The binder in this tutorial covers a patch of beta strands and neighbouring loops, where small side chains lie among long, charged ones. The patch belongs to an Ig-like domain-containing protein from Streptomyces capillispiralis, and the binder is a nanobody (VHH). Every structure and binding change here is a computational prediction rather than an observation.

Target sequence: MRGVSASGVRAAVLARGTAWGSEVTLELSGVRGPLECTLTAVTSGGAREALLKWKVPAQGWGVPGSSKERLVTMTGTSVTPEDITGYIIATTAGKTLLTLDRADSPG

Starting nanobody: QVQLQESGGGLVQAGGSLRLSCKASGITVRDNEMTWYRQAPGKERELVALITKKDKINTVDSVKGRFTISRDNVQNTVYLEMNNLKPEDTAVYYCNAFLWSTFRSYWGQGTQVTVSS

This is the structural model for those sequences.
């Protein structure tokens, strides 16, 4: 799943099926810190599965003045790839930065 | 060598119209995500409008209904049609190409748009 927010936050999230659920890889750019962010999966039943939490440095990623184009990180979950309908990237303060939906993938 | 070159900026009265162009070389506008950004004095650069390789369009709310992004795959050019311009639209407008495979951006030099009241 891939998407871009109106403020230019870009993410790609890949869920690869395993015997125990999924390996979930996040690539993220267009965000400036200092912030703390979360990645949450939305499941077919509407439930939310917390996947990742990370700090964004003040210089950010993929923004003017940053030294890196993107964050690349990975986690595991018991949720299968077919049960994940979307993702939410948000700050720990509760602000949504980007929502990914399987139907809205840009291509 | 990827190059993007903007043109079509200028001075225009409030309520007026402009069309910006972004000529690309080294990449094709057909196969890449193309975006217009703008930067007003003293502010951060902000996304204005985006078109995906599948022609899906995303436009920031403040310009919805007034600005339209499009591309001409034959001329390898991206456009921003700007209608009903307002003084707050005054900025340098930048063309951007984004490559999802590398998360790399390519930027043009920008074109100045000035909207007088």
């Amino acid at each position: 799943m891939r998407g871009v927010s109106a403020s230019g936050v870009r993410a790609a999230v890949l869920a690869r099926g395993t015997a125990w659920g999924s390996e979930v890889t996040l690539e993220l750019s267009g965000v400036r810190g200092p912030l703390e962010c979360t990645l949450t999966a939305v499941t077919s039943g509407g439930a939310r599965e917390a996947l990742l939490k990370w700090k964004v440095p003040a210089q950010g990623w993929g923004v003017p003045g940053s030294s890196k184009e993107r964050l690349v990180t990975m986690t595991g979950t018991s949720v299968t790839p077919e049960d994940i309908t979307g993702y939410i990237i948000a700050t720990t303060a509760g602000k949504t930065l980007l929502t990914l939906d399987r139907a809205d993938s840009p291509g | 060598q990827v190059q993007l070159q903007e043109s079509g900026g200028g001075l225009v009265q409030a309520g007026g119209s402009l069309r910006l162009s972004c000529k690309a070389s080294g990449i094709t506008v057909r196969d890449n995500e193309m975006t217009w950004y703008r930067q007003a004095p003293g502010k951060e650069r902000e996304l204005v409008a985006l078109i995906t390789k599948k022609d899906k369009i995303n436009t920031v709310d403040s310009v919805k209904g007034r600005f339209t992004i499009s591309r001409d795959n034959v001329q390898n050019t991206v456009y921003l049609e700007m209608n009903n311009l307002k003084p707050e639209d005054t900025a340098v407008y930048y063309c951007n190409a984004f490559l999802w495979s590398t998360f790399r951006s390519y930027w043009g030099q920008g074109t100045q748009v000035t909207v007088s009241s």

Numbering runs sequentially along each chain, not by an antibody scheme. At the start, the nanobody's Glu33, Thr35, Tyr37, Phe98 and Trp100 gather around target Arg10, while its Phe103 lies across the strands nearby. Each round makes one swap in the running best, initially this design.

## Round 1: F98E

Problem: What happens when Phe98, in the nanobody's CDR3 loop, becomes a negatively charged glutamate?

Solution: F98E is predicted to diminish binding greatly. The phenylalanine ring rests against target Arg10. Glutamate could in principle pair with that arginine, yet the variant cannot be placed reliably on the target, suggesting that charge is no substitute for the ring. Phe98 stays.

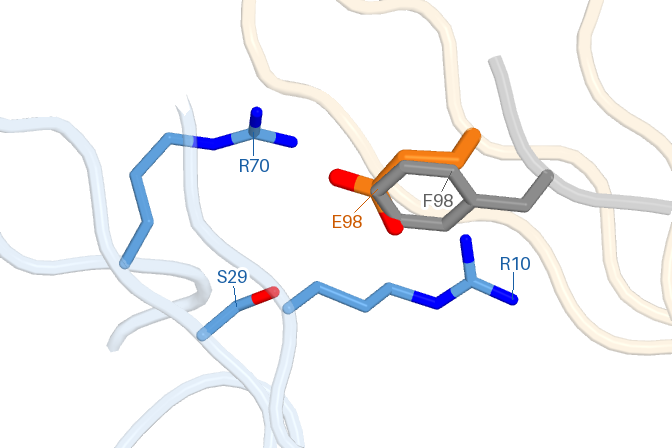
F98E is shown with the old side chain in gray, the new one in orange, and target Arg10, Ser29 and Arg70 in blue. Dashes in these pictures mark polar contacts in a single prediction; the text goes by what most predictions agree on, which may be fewer bonds.

## Round 2: E33L

Problem: How does the design fare with nonpolar leucine replacing Glu33 in CDR1?

Solution: E33L is predicted to boost binding and enters the running best. Glutamate forms a salt bridge with target Arg10, whereas leucine nestles against both Arg10 and Val4. Elsewhere, binder Asn58 meets target Ala6, and binder Thr35 loses its hydrogen bond to Arg10. Covering the valine and the arginine's hydrocarbon stem may be worth more than the lost polar bonds.

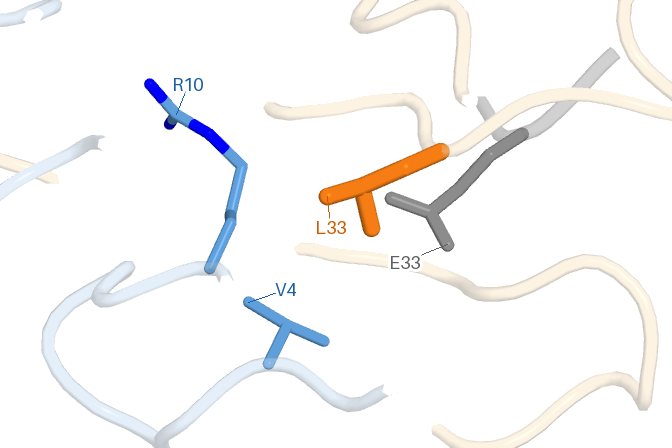
E33L is shown with target Val4 and Arg10.

## Round 3: T102I

Problem: In CDR3, Thr102 becomes isoleucine, which is also branched but has no hydroxyl. What follows?

Solution: The swap is predicted to be tolerated, with no real gain. Threonine only grazes target Arg70, while isoleucine makes a backbone hydrogen bond to it. Binder Phe103 picks up target Arg10 as binder Trp100 releases target Ala11, so gains and losses may cancel. The running best keeps Thr102.

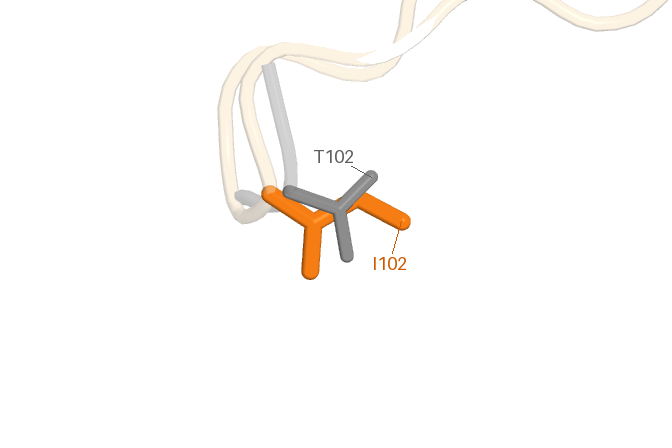
T102I is shown with no target residue near enough to draw.

## Round 4: F98S

Problem: What does a small, polar serine do in place of Phe98?

Solution: This variant is expected to be a far weaker binder, and it is dropped. With the ring that leans on target Arg10 gone, no trustworthy bound arrangement emerges. Serine probably offers too little surface to replace it.

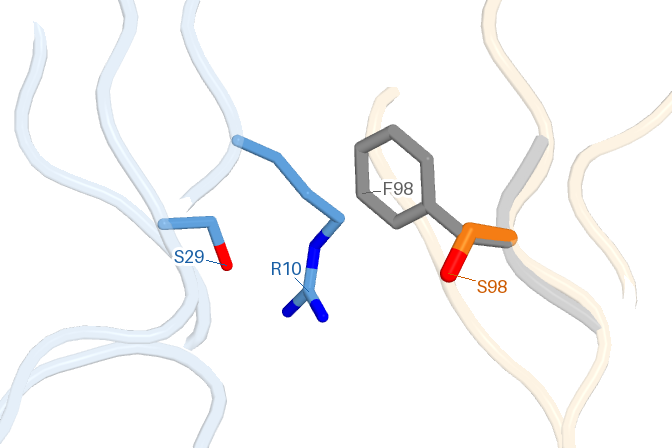
F98S is laid onto the earlier design's pose, beside target Arg10 and Ser29.

## Round 5: L50H

Problem: Leu50 in CDR2 becomes histidine, with its flat, polar ring. Which way does the prediction go?

Solution: L50H is predicted to be advantageous and is carried forward with E33L. Leucine touches target Val4, while histidine settles against Ala6 in the adjoining target loop. Binder Lys54 also gains contact with target Pro106. The ring may fit better where strand turns into loop.

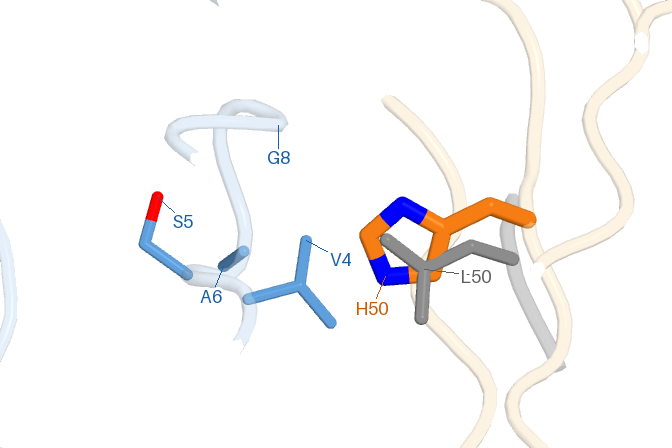
L50H appears with target Val4, Ser5, Ala6 and Gly8.

## Round 6: S105G

Problem: What comes of trimming the nanobody's Ser105, in CDR3, to glycine?

Solution: Predicted binding is about unchanged. Serine only brushes target Arg10 and Glu69, and glycine still brushes Glu69, so this side chain seems to contribute little. The swap is not adopted.

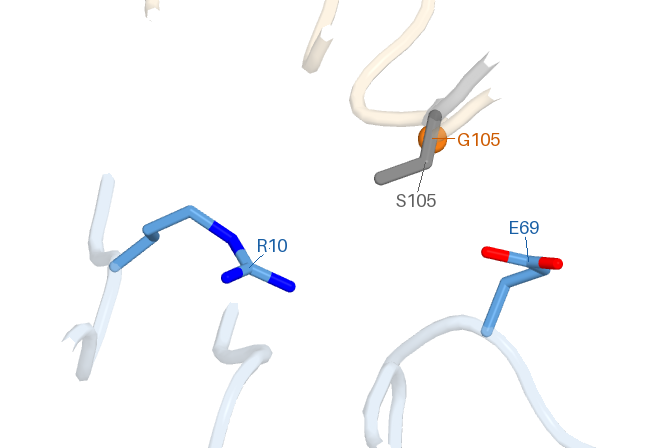
S105G is drawn with target Arg10 and Glu69.

## Round 7: L33F

Problem: How does CDR1 respond when Leu33 becomes the larger, aromatic phenylalanine?

Solution: L33F is predicted to be severely damaging, so leucine remains. Both side chains lie against target Val4 and Arg10, and the contacts alone do not explain the drop. One possibility is that the rigid ring is too bulky for a space that suits leucine.

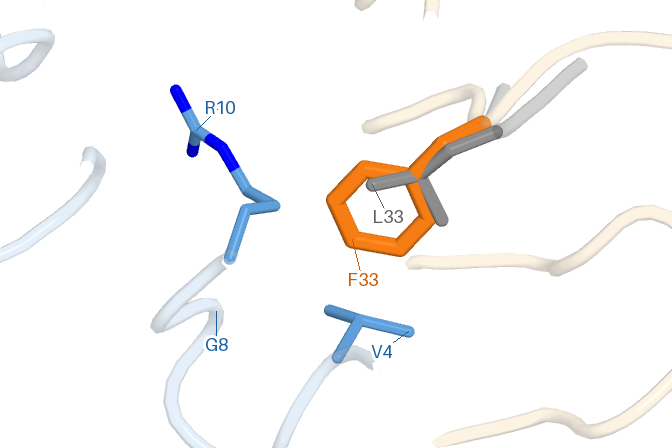
L33F is shown beside target Val4, Gly8 and Arg10.

## Round 8: K54D

Problem: Replacing Lys54 with aspartate reverses a charge in CDR2. What is the effect?

Solution: The variant is expected to bind about as well as the running best. Lysine rests on target Pro106, while the shorter aspartate merely skims target Ser105 and Pro106. A new contact between binder Trp100 and target Gly107 may compensate. Charge seems to matter little here, and Lys54 stays.

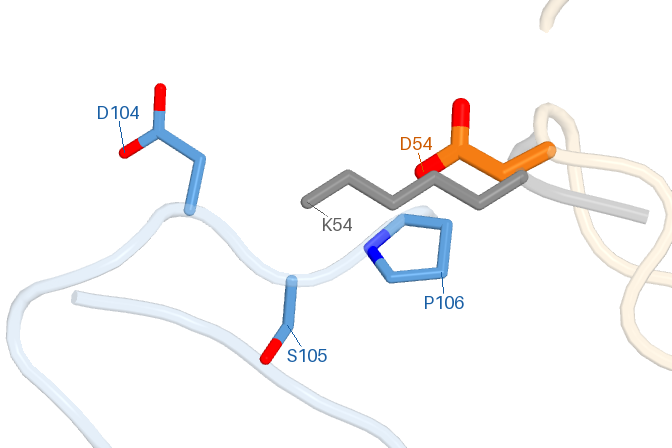
K54D appears with target Asp104, Ser105 and Pro106.

## Round 9: F98Y

Problem: What if Phe98 keeps its ring and gains a hydroxyl, becoming tyrosine?

Solution: F98Y is predicted to diminish binding sharply and is set aside. Whereas phenylalanine sits against target Arg10, the tyrosine variant has no dependable placement on the target. The site may lack room, or a hydrogen-bond partner, for the hydroxyl.

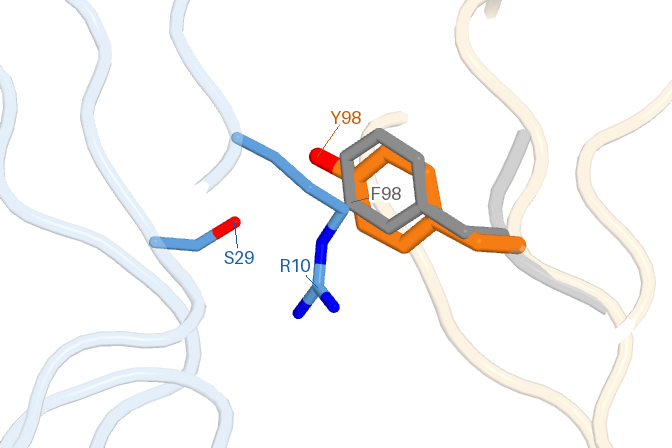
F98Y is drawn with target Arg10 and Ser29.

## Round 10: N58I

Problem: Asn58 in CDR2 becomes isoleucine, similar in size but nonpolar. How does it compare?

Solution: The result is expected to be a weaker binder. Asparagine touches target Ala6 and hydrogen-bonds to its backbone, while isoleucine only touches it. Binder His50 also shifts from target Ala6 to Val4, and binder Tyr37 loses target Pro64. The missing hydrogen bond is a likely cause, and Asn58 is retained.

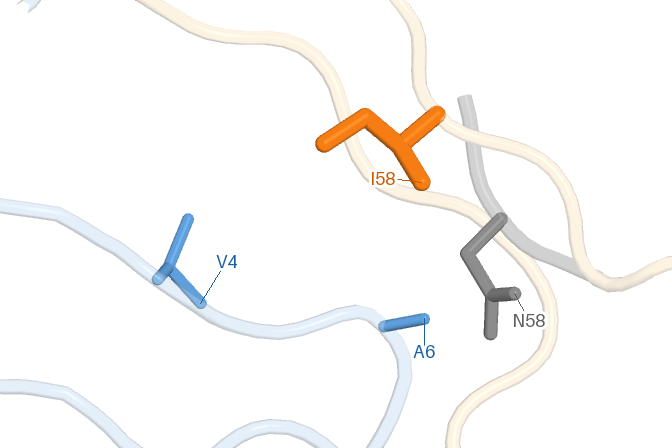
N58I is shown with target Val4 and Ala6.

## Round 11: F98I

Problem: How does isoleucine, hydrophobic and branched, perform in place of Phe98?

Solution: The swap is predicted to be highly damaging. Phenylalanine's contact with target Arg10 gives way to a complex too uncertain to interpret. Hydrophobicity alone appears insufficient here, and the running best is unchanged.

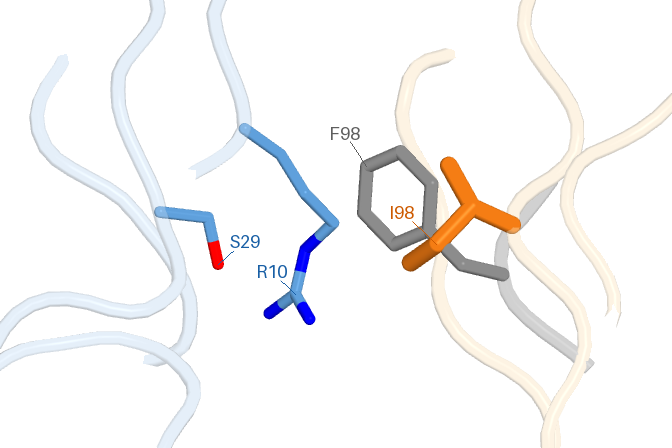
F98I appears beside target Arg10 and Ser29.

## Round 12: H50V

Problem: What follows when a compact valine replaces His50 in CDR2?

Solution: H50V is predicted to diminish binding by a wide margin. Histidine reaches target Ala6, but valine keeps no consistent contact with the target. Binder Leu47 gains target Ser7, while binder Tyr37 loses target Pro64. Valine is probably too short for a gap that leucine and histidine both span, and His50 stays.

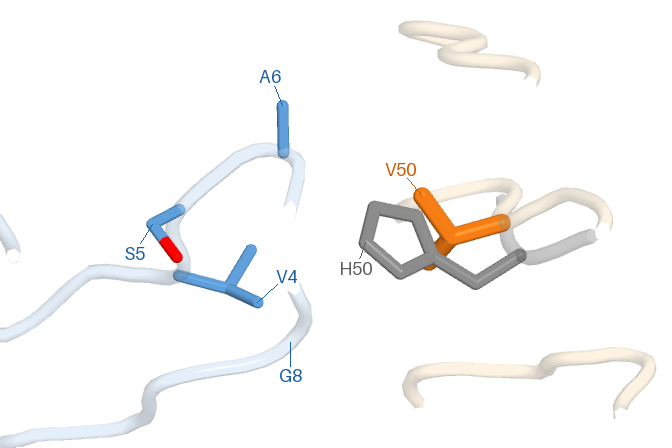
H50V is drawn with target Val4, Ser5, Ala6 and Gly8.

## Round 13: W100L

Problem: In CDR3, Trp100 becomes leucine. How does the design respond?

Solution: A much weaker binder is expected, so tryptophan remains. It spans target Arg2, Gly3 and Arg10, whereas leucine covers Arg2, Gly3 and Val4. Binder Leu100 and Ser101 add backbone hydrogen bonds to target Arg2, and binder Phe103 reaches Arg10. However, binder His50 and Asn58 lose their packing against target Ala6, and binder Lys54 leaves target Pro106. The broad indole ring may help seat CDR2 as well as its own loop.

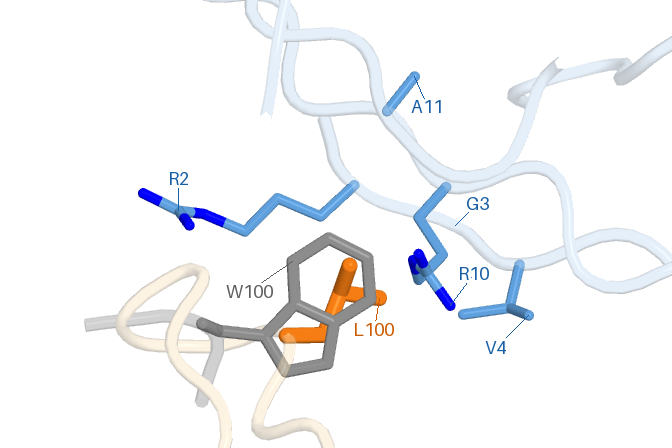
W100L is shown with target Arg2, Gly3, Val4, Arg10 and Ala11.

## Round 14: K53E

Problem: Replacing Lys53 with glutamate reverses another CDR2 charge. What is the effect?

Solution: K53E is predicted to boost binding and joins E33L and L50H in the running best. Lysine hardly reaches target Gly107, while glutamate forms a salt bridge with target Arg2. Binder Phe103 also gains target Arg10. Unlike the aspartate at position 54, this acid finds a positive partner, which plausibly explains the difference.

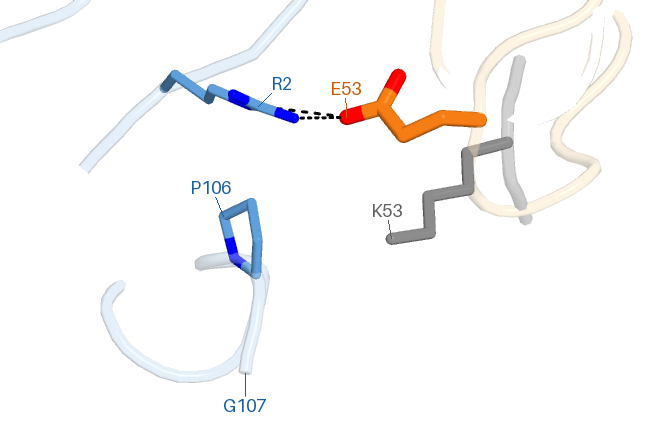
K53E appears with target Arg2, Pro106 and Gly107.

## Round 15: F98W

Problem: What happens when Phe98 becomes tryptophan, a larger aromatic residue?

Solution: F98W is predicted to be very damaging and is discarded. Tryptophan keeps the contact with target Arg10 and adds target Ser29, but binder Trp100 and Phe103 both lose Arg10. The larger ring seems to crowd its neighbours off the arginine.

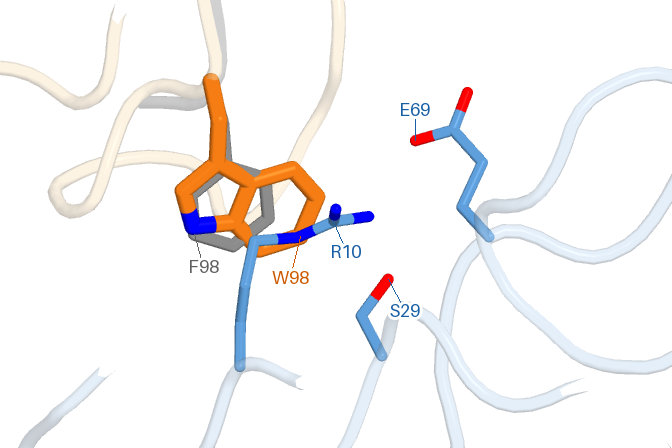
W98, from the swap F98W, is drawn with target Arg10, Ser29 and Glu69.

## Round 16: W100Y

Problem: How does tyrosine, with one ring and a hydroxyl, compare with Trp100?

Solution: W100Y is expected to give a weaker binder, so Trp100 stays. Tyrosine still lies against target Arg2 and Gly3 and adds a hydrogen bond to the Gly3 backbone, while binder Glu44 forms a salt bridge with target Arg32. Like leucine, though, tyrosine misses target Arg10, a loss that may outweigh both additions.

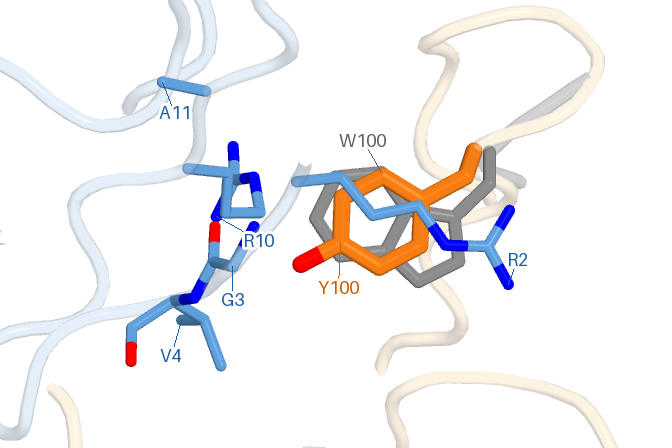
W100Y is shown beside target Arg2, Gly3, Val4, Arg10 and Ala11.

## What this target wants

The overall best design is the one from round 14, carrying E33L, L50H and K53E. It is expected to be a far stronger binder than the start, and its interface is modelled with confidence.

Final nanobody: QVQLQESGGGLVQAGGSLRLSCKASGITVRDNLMTWYRQAPGKERELVAHITEKDKINTVDSVKGRFTISRDNVQNTVYLEMNNLKPEDTAVYYCNAFLWSTFRSYWGQGTQVTVSS

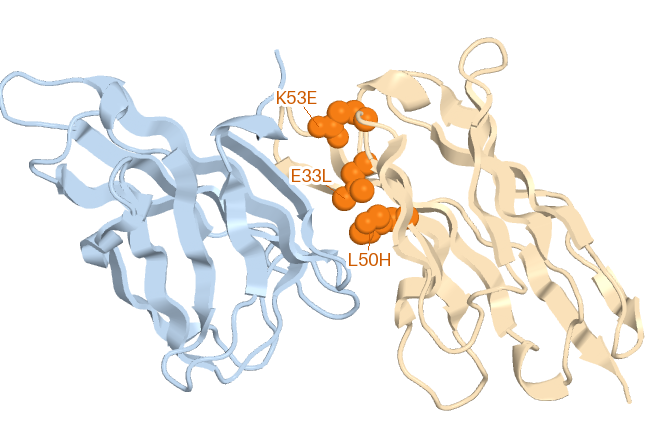
The whole final complex is shown with the target pale blue, the binder pale orange, and the side chains changed by E33L, L50H and K53E as orange spheres.

The predictions favor surrounding target Arg10 with closely fitted nonpolar and aromatic side chains: the binder's Leu33, Phe98, Trp100 and Phe103. Position 33 does best with a medium-sized leucine, position 98 accepts none of the replacements tried, and position 100 prefers tryptophan's reach. Phe103 lies broadly across the target's strands, although no swap tests it.

Around this core, the predictions favor polar side chains in CDR2: a histidine ring at 50 against target Val4 and Ala6, asparagine at 58 bonding to the Ala6 backbone, and glutamate at 53 paired with target Arg2. Binder positions 54, 102 and 105 each tolerate the one swap tried, without benefit.

The models argue against extra bulk at binder positions 33 and 98, smaller side chains at 50, 98 and 100, and loss of the hydrogen-bonding amide at 58. They also caution against answering every target arginine with an acid: glutamate is predicted to help opposite Arg2, but beside Arg10 it loses to well-fitted packing at both positions examined.